The target is a cysteine-rich CPCC domain-containing protein from Bacillota.

Target sequence: MGYRCLCCGYLTLPVPDREAIGYICPVCFWENDVFLKKYTHKSACNRSLTLQEGEKNFIKFGACQERLVQYVREPKEEEIPPYYS

Starting antibody Fv, numbered sequentially along each chain: VH: DVQLQESGPSLVKPSQTLSLTCSVTGDIRQIKVWSWIRKFPGNRLEYMGYVRDSGYTFYNPSLKSRISITRDTSKNQYYLDLNSVTTEDTATYYCANGNLTYWGQGTLVTVSA VL: DIVLTQSPATLSVTPGNSVSLSCRASQSIDDRLHWYQQKSHESPRLLIKYASELQSGIPSRFSGSGSGTDFTLSINSVETEDFGMYFCQQSYEELLTFGGGTKLEIK

A model of the two together, with the target as the first chain:
């Protein structure tokens, strides 16, 4: 049972996002930032990307940052929300 | 369970560097952020900053020119270096996780000539 | 910096009575307010997280309320083991800050 990563939407967090301080999503490599207030606010621990930019990068490259593509993995079956297929 | 233990000198001379180690044991799989906090005489608590397992650091701006927080993931140890100390840096120093749910026992460091 | 102002500075109470401790933030911090107890020669102990969520293992006589700028820690029927310092702490910004504390002492 996992909780939704705010960047890629897969259920990769071991606890709810507000408690998952510093956790890195293995599917998109977004580092969870509990201090973000809005989708469009910059995240210092993610090289000043916003969640909006991270999501767009994931769709385009397969990771929240292009430089991180080699480190990600595909989501596991249990990490895929019902609405993603 | 997670256990944290501070270690280092209890007495440091002014102008020297205060160096402390936090040794961590137990199930740390969900803990990705490591913090240092200090408590001054008179019960004032000050958050000093953190290091993430990713290497990202955040420092209290009041300490930014003097502080360094680092980690050695192979040893499960986290370090605090505070340069150019004065008697105003006398405090009890704690290490803690990012959510401040686990705290070490604290170590009193006195800065005195 | 987000300043947390705790009041009163000292609160004297007879065991068995109930008390409320105040924490006021210099700006809205939503529910990102946490309460700690610290007894002499001990590390801080988390009591309440996110304004009102009781931490596992903490007695139910402790409760928290509030949001935005005004927060309250309540202790129903104070016990002798409850005397000590109480701090509020905010996690709204990366620079975590603490209140100045309330000393709970026996009357």
């Amino acid at each position: 049972m996992g909780y939704r990563c705010l960047c890629c939407g897969y259920l990769t967090l071991p606890v709810p996002d507000r408690e998952a301080i510093g956790y890195i999503c293995p599917v998109c490599f977004w580092e969870n930032d509990v201090f973000l207030k809005k989708y469009t606010h910059k995240s210092a621990c993610n090289r000043s990307l916003t969640l909006q930019e991270g999501e767009k990068n994931f769709i385009k490259f397969g990771a929240c940052q292009e430089r991180l593509v080699q480190y990600v993995r595909e989501p596991k079956e249990e990490e895929i929300p019902p609405y993603y297929s | 369970d997670v256990q944290l233990q501070e270690s280092g000198p209890s007495l440091v001379k002014p102008s020297q560097t205060l160096s402390l180690t936090c040794s961590v044991t137990g199930d740390i799989r969900q803990i990705k952020v490591w913090s240092w906090i200090r408590k001054f005489p008179g019960n004032r608590l000050e958050y000093m900053g953190y290091v993430r397992d990713s290497g990202y650091t955040f420092y209290n701006p009041s300490l930014k020119s003097r502080i360094s927080i680092t980690r050695d993931t192979s040893k499960n140890q986290y370090y605090l270096d505070l340069n150019s100390v004065t008697t105003e840096d006398t405090a009890t120093y704690y290490c803690a996780n990012g959510n401040l749910t686990y705290w070490g026992q604290g170590t009193l460091v006195t800065v005195s000539a | 910096d987000i300043v947390l102002t705790q009041s009163p500075a000292t609160l004297s109470v007879t065991p068995g009575n109930s008390v409320s401790l105040s924490c006021r933030a210099s700006q809205s911090i939503d529910d990102r307010l946490h309460w700690y107890q610290q007894k002499s020669h001990e590390s801080p102990r988390l009591l309440i997280k996110y304004a009102s969520e009781l931490q596992s293992g903490i007695p139910s006589r402790f409760s928290g309320s509030g949001s935005g700028t005004d927060f309250t820690l309540s202790i129903n029927s104070v016990e002798t083991e409850d005397f000590g310092m109480y701090f509020c702490q905010q996690s709204y910004e990366e620079l975590l800050t603490f209140g100045g504390g309330t000393k709970l002492e026996i009357k």

All structures and binding effects described here are computed predictions, not laboratory measurements.

## Round 1: heavy R52H

Problem: Does heavy R52H, in CDR-H2, favour predicted binding or disfavour it?

Solution: It strongly disfavours it, so the starting design remains the baseline. Heavy Arg52 forms a salt bridge with target Glu31, rests against target Gly22 and Cys45, and hydrogen-bonds to the backbone of target Asn32. The variant has no reliable pose. Histidine's rigid ring may fit this spot poorly.

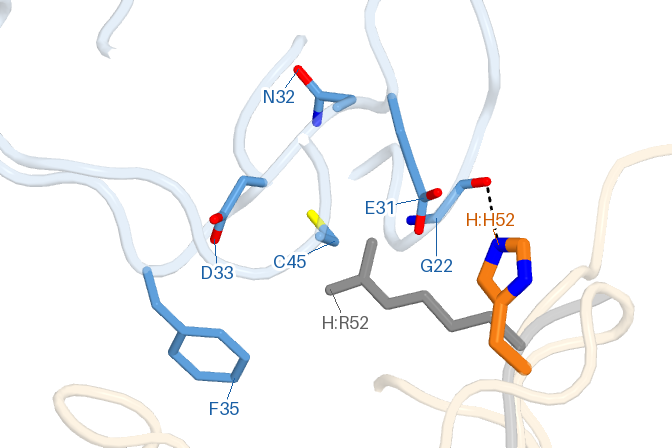
Heavy R52H, with the old side chain in gray, the new one in orange, and target residues including Gly22, Glu31 and Cys45 in blue. Each close-up shows one of several predicted models, with close polar atoms joined by dashes; only those that persist from model to model count as bonds in the text.

## Round 2: heavy G98P, light Y50R and E93L

Problem: Would heavy G98P with light Y50R and E93L make a stronger or a weaker candidate?

Solution: A far weaker one, by prediction. In the baseline, light Tyr50 lies against target Arg18 and hydrogen-bonds to its backbone, while heavy Gly98 and light Glu93 only graze target Ile21 and Phe35, respectively. The variant cannot be placed with confidence. Arginine might repel target Arg18, or proline might distort CDR-H3, but neither is tested alone.

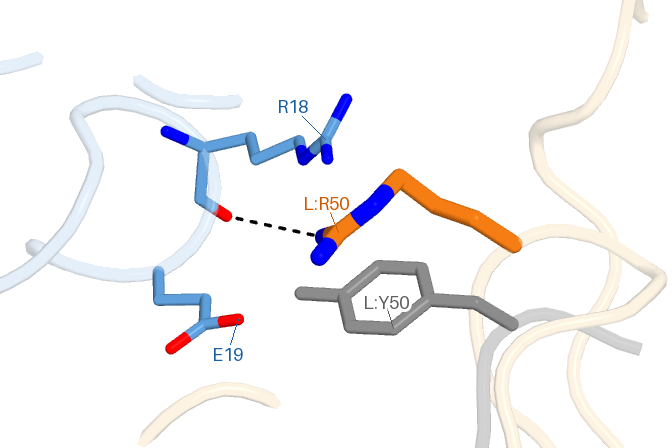
Light Y50R beside target Arg18 and Glu19.

## Round 3: light E93V

Problem: If we introduce light E93V, does predicted binding go down?

Solution: No, it holds about steady, and the baseline stays. Glutamate and valine both just brush target Phe35, which suggests that this CDR-L3 side chain contributes little.

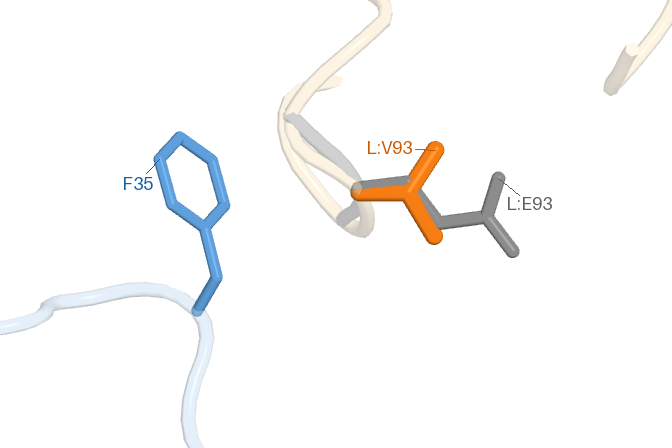
Light E93V near target Phe35.

## Round 4: light E53L

Problem: Does light E53L, in CDR-L2, favour binding or disfavour it?

Solution: It heavily disfavours predicted binding and is discarded. Light Glu53 pairs with target Arg18, though it also sits near the like charge of target Glu19. Leucine yields no dependable pose. Trading a salt bridge for a greasy side chain among charges plausibly costs more than the relief from repulsion repays.

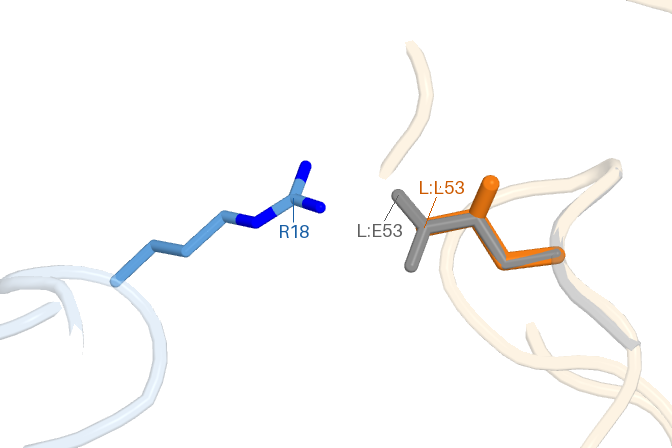
Light E53L, overlaid on the baseline pose, with target Arg18.

## Round 5: heavy R52S

Problem: Would the heavy R52S variant be a stronger or a weaker candidate?

Solution: Stronger, the prediction says, and it becomes the baseline. Heavy Ser52 replaces arginine's salt bridge and other contacts with a hydrogen bond to target Glu31. Elsewhere, light Arg32 gains a hydrogen bond to the backbone of target Val34 and comes near the like charge of target Lys37. The salt bridge is evidently dispensable, and a small hydroxyl side chain may fit more comfortably than arginine or histidine.

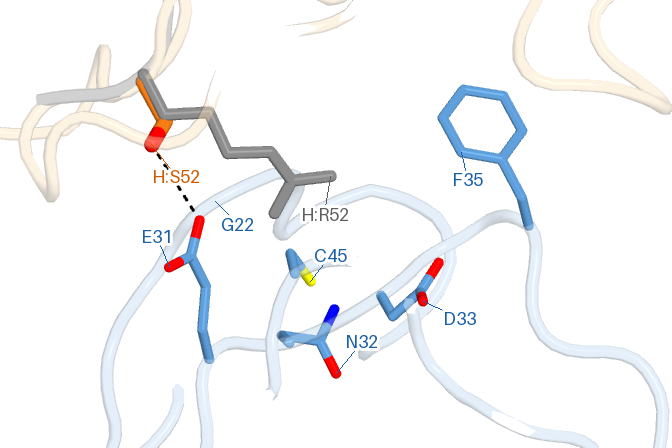
Heavy R52S with target Gly22, Glu31, Asn32 and Cys45.

## Round 6: heavy D53Q

Problem: If we introduce heavy D53Q, in CDR-H2, does binding go down?

Solution: No, it is predicted to go up, and the mutation joins heavy R52S in the baseline. Heavy Asp53 has no lasting contact with the target, and glutamine only skims target Ile24. That hardly explains the gain, though removing a negative charge from the loop that binds target Glu31 may help.

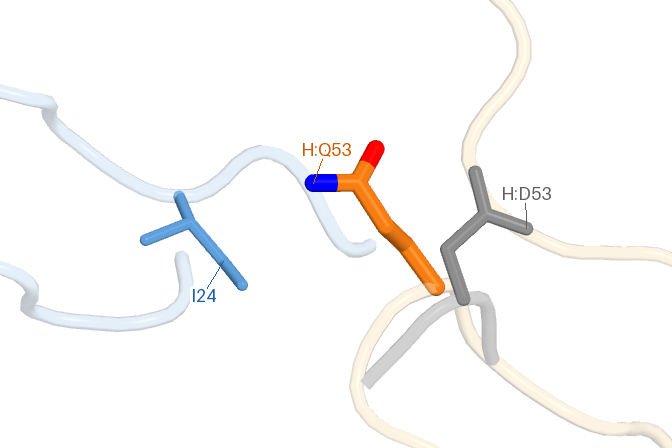
Heavy D53Q beside target Ile24.

## Round 7: heavy S54N

Problem: Does heavy S54N favour predicted binding or disfavour it?

Solution: It sharply disfavours it, so serine stays. Heavy Ser54 hydrogen-bonds to target Glu31, whereas asparagine loses that bond and leans on target Ile24. The short hydroxyl seems well placed for the carboxylate in a way the longer amide is not.

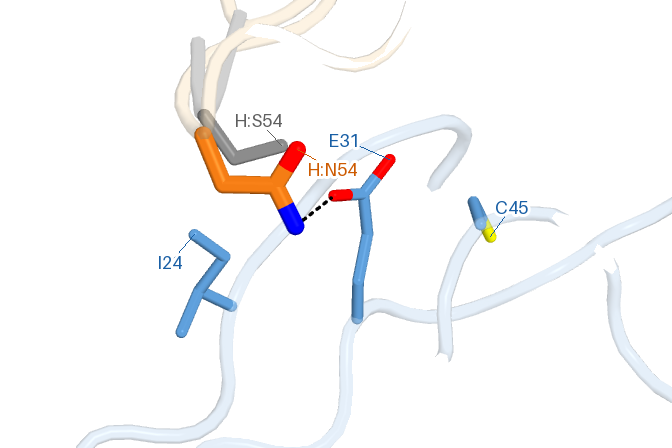
Heavy S54N with target Ile24, Glu31 and Cys45.

## Round 8: light R32Y, Y50F and Y92W

Problem: Would light R32Y, Y50F and Y92W together make a stronger or a weaker candidate?

Solution: Neither; the prediction is roughly equivalent, and the baseline stands. Light Tyr32 sheds arginine's like-charge encounters with target Arg18 and Lys37, but also its bond to the target Val34 backbone. Light Phe50 still packs against target Arg18 and Glu19, without tyrosine's hydrogen bond. Light Trp92 preserves the packing and backbone bond to target Lys37. Gains and losses may cancel.

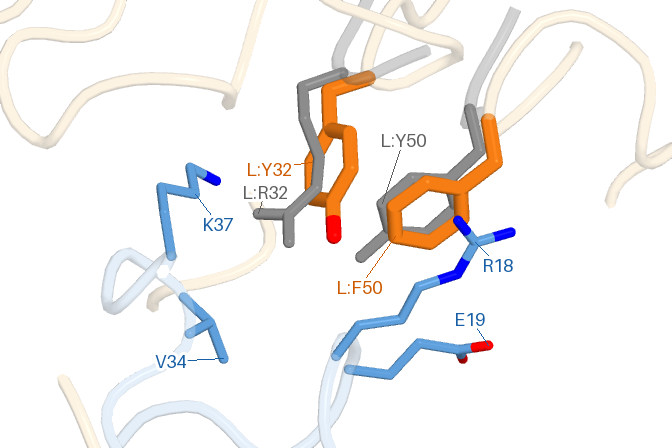
Light Y50F and R32Y with target Arg18, Glu19, Val34 and Lys37.

## Round 9: light E93V

Problem: If we introduce light E93V on the current baseline, does binding go down?

Solution: No, computed binding again holds about steady, and the mutation is not kept. Either side chain makes only glancing contact with target Phe35, so the position appears tolerant.

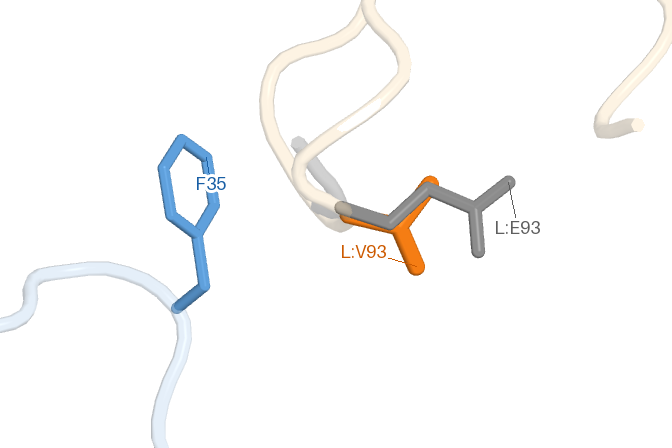
Light E93V beside target Phe35.

## Round 10: heavy V33I and G98A, light K49Y

Problem: Do heavy V33I and G98A with light K49Y favour binding or disfavour it?

Solution: They greatly disfavour predicted binding and are dropped. Heavy Ile33 keeps valine's contact with target Ile21 and adds target Gly22, while heavy Ala98 presses on target Ile21 more than glycine does. However, the framework residue light Lys49 forms a salt bridge with target Glu19, which tyrosine scarcely reaches. The lost charge pair, crowding around target Ile21, or both could be responsible.

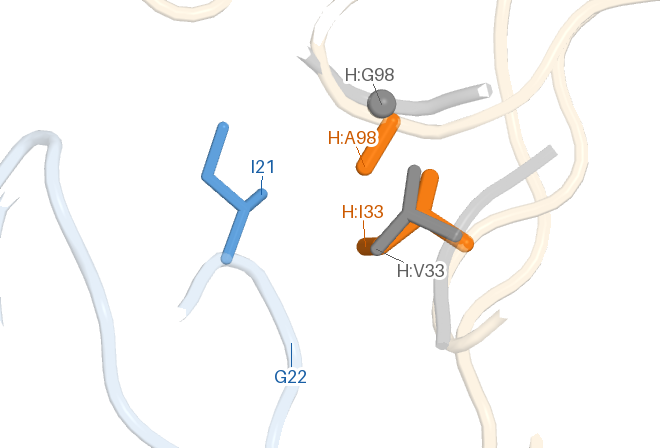
Heavy V33I and G98A with target Ile21 and Gly22.

## Round 11: light D31E

Problem: Would the light D31E variant be a stronger or a weaker candidate?

Solution: Neither; it is modelled as about equivalent, so aspartate stays. Both acids form a salt bridge from CDR-L1 to target Arg18, suggesting that charge matters more than length here. Light Arg32 is no longer close to that arginine, with no evident benefit.

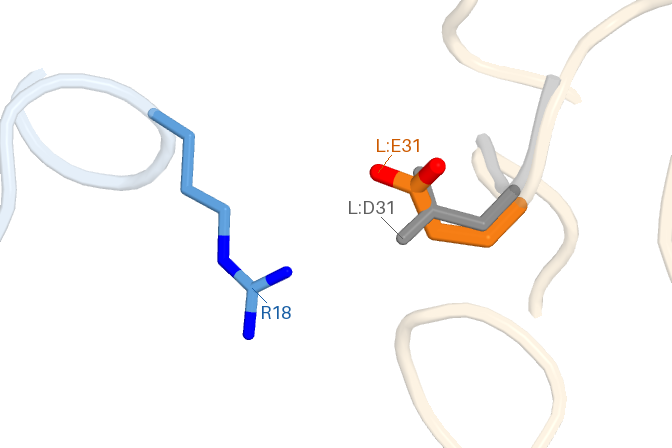
Light D31E beside target Arg18.

## Round 12: heavy Y56D

Problem: If we introduce heavy Y56D, in CDR-H2, does predicted binding go down?

Solution: Yes, it drops steeply, and tyrosine is retained. Heavy Tyr56 covers target Ala44 and Cys45, and no trustworthy pose emerges with aspartate. A small acid probably cannot replace the ring on this nonpolar patch, and it might also repel target Glu31.

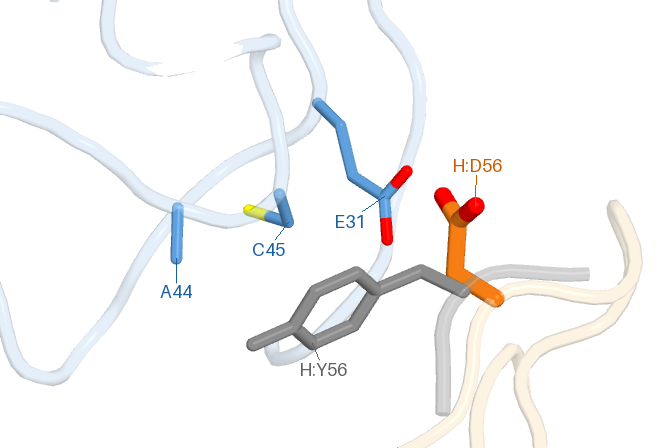
Heavy Y56D, overlaid on the baseline pose, with target Glu31, Ala44 and Cys45.

## Round 13: heavy K32G and V33G, light D31E

Problem: Do heavy K32G and V33G with light D31E favour binding or disfavour it?

Solution: They are predicted to disfavour it, leaving the baseline unchanged. Heavy Lys32 packs against target Gly22 and Tyr23, and heavy Val33 against target Ile21, but the glycines hardly reach this stretch. Light Glu31 also misses the salt bridge to target Arg18 this time. New contacts elsewhere, including heavy Tyr50 on target Ile21, do not compensate. Since light D31E alone is neutral, the stripped and more flexible CDR-H1 is the likelier cause.

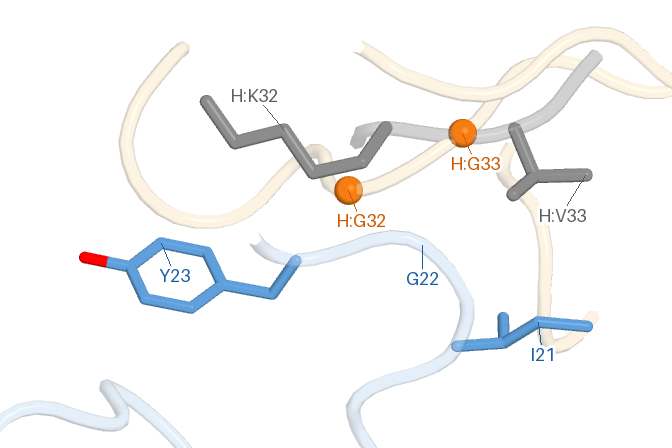
Heavy K32G and V33G with target Ile21, Gly22 and Tyr23.

## Round 14: heavy N99S, light Y50R and E94D

Problem: Would heavy N99S with light Y50R and E94D make a stronger or a weaker candidate?

Solution: It is expected to be much weaker and is set aside. In the baseline, heavy Asn99 hydrogen-bonds to the target Glu19 backbone, light Tyr50 lies across target Arg18 and Glu19, and light Glu94 rests on target Phe35. The variant's pose is too uncertain to give contacts. Light Y50R also features in round 2, which makes it a suspect without isolating it.

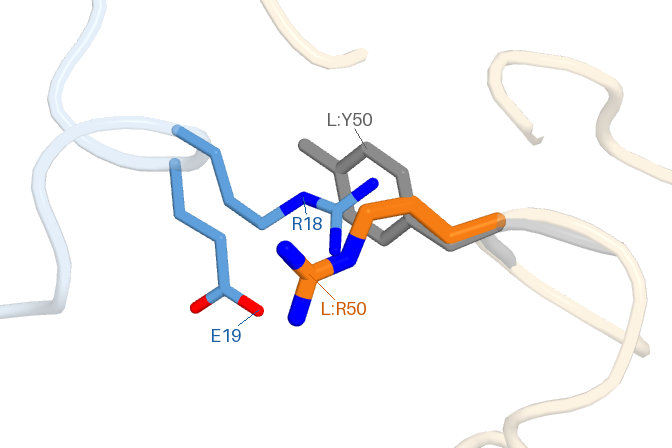
Light Y50R, overlaid on the baseline pose, with target Arg18 and Glu19.

## Round 15: heavy V33I

Problem: If we introduce heavy V33I alone, does predicted binding go down?

Solution: Yes, it drops, and valine stays. Isoleucine retains the contact with target Ile21 and adds target Gly22, so no lost contact explains the result. The extra bulk may strain a close fit. The fall is smaller than in round 10, suggesting that the other mutations there add harm.

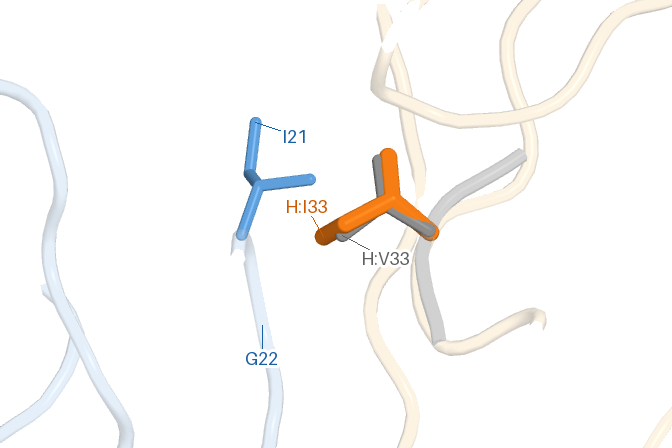
Heavy V33I beside target Ile21 and Gly22.

## Round 16: heavy Q30F and N99A, light R32D

Problem: Do heavy Q30F and N99A with light R32D favour binding or disfavour it?

Solution: They strongly disfavour modelled binding, and none is kept. Light Asp32 gains salt bridges to target Arg18 and Lys37, and heavy Phe30 sits on target Pro14 as glutamine does. But heavy Ala99 and light Asp32 lose the hydrogen bonds to the backbones of target Glu19 and Val34, respectively, and light Tyr50 no longer packs against target Glu19. These losses may outweigh the better-matched charges.

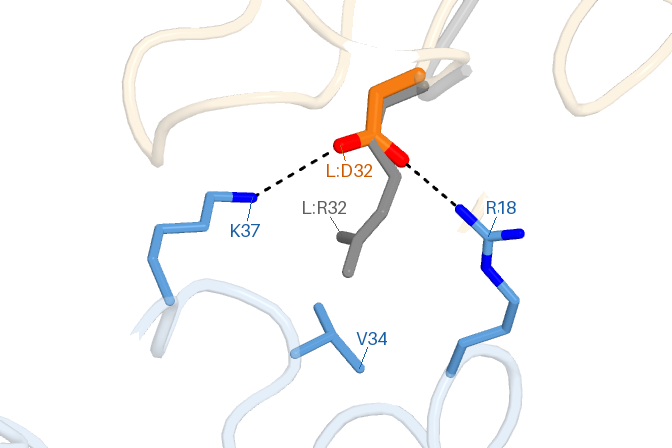
Light R32D with target Arg18, Val34 and Lys37.

## Round 17: heavy K32F and T101D, light E93V

Problem: Would heavy K32F and T101D with light E93V make a stronger or a weaker candidate?

Solution: Stronger, by prediction, and all three enter the baseline. Heavy Phe32 keeps lysine's contacts with target Gly22 and Tyr23 and adds target Pro14, a surface suited to an aromatic ring. Heavy position 101 has no stable target contact before or after, and light Val93 only grazes target Phe35, as glutamate does. The ring offers a plausible explanation, but its effect is not separated from that of the other mutations.

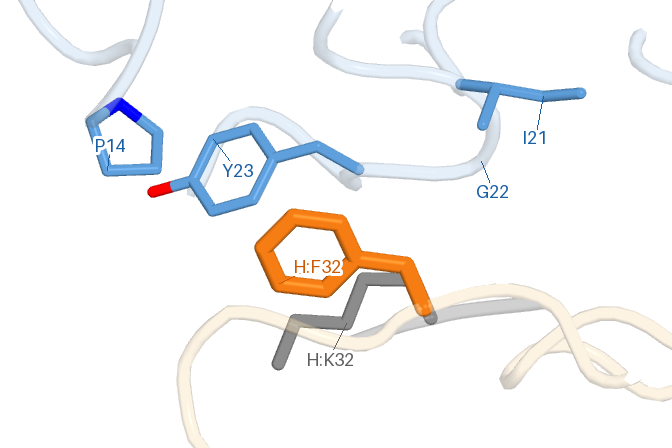
Heavy K32F with target Pro14, Ile21, Gly22 and Tyr23.

## What this target wants

The best design carries heavy K32F, R52S, D53Q and T101D with light E93V. It is predicted to bind far better than the start, with a confidently modelled interface.

Final sequence: VH: DVQLQESGPSLVKPSQTLSLTCSVTGDIRQIFVWSWIRKFPGNRLEYMGYVSQSGYTFYNPSLKSRISITRDTSKNQYYLDLNSVTTEDTATYYCANGNLDYWGQGTLVTVSA VL: DIVLTQSPATLSVTPGNSVSLSCRASQSIDDRLHWYQQKSHESPRLLIKYASELQSGIPSRFSGSGSGTDFTLSINSVETEDFGMYFCQQSYVELLTFGGGTKLEIK

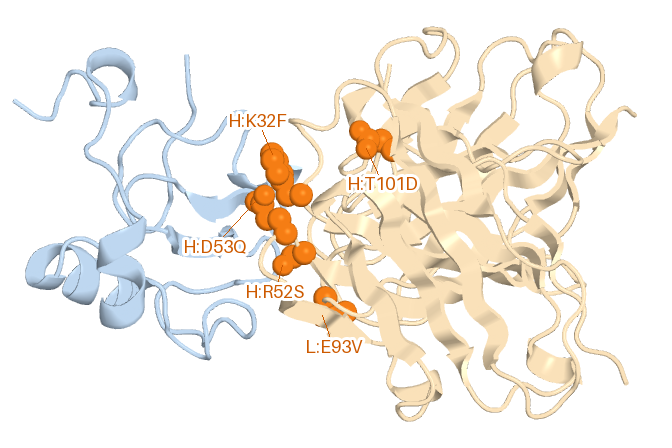
The final complex, with the target in pale blue, the binder in pale orange, and side chains that differ from the start as orange spheres.

On the heavy chain, the predictions favour small hydroxyls at positions 52 and 54 for target Glu31, glutamine over aspartate at 53 beside target Ile24, and tyrosine at 56 over target Ala44 and Cys45. They prefer valine at heavy 33 against target Ile21. Heavy Phe32 on target Pro14 and Tyr23, and heavy Asn99 at the target Glu19 backbone, are supported only by combined mutations.

On the light chain, they favour an acid at 31 for target Arg18, and glutamate over leucine at 53, although its salt bridge is absent from the final model. Combined mutations also support light Lys49 opposite target Glu19, and are consistent with aromatic rings at light 50 and 92 against target Arg18 and Lys37. Light Glu94 and Leu96 cover target Phe35, while light 93 accepts glutamate or valine.

The predictions argue against histidine at heavy 52, asparagine at heavy 54, aspartate at heavy 56 and isoleucine at heavy 33. Less directly, they also disfavour glycines at heavy 32 and 33 and arginine at light 50. Extra packing or new salt bridges do not guarantee better predicted binding, especially when existing hydrogen bonds are lost along the way.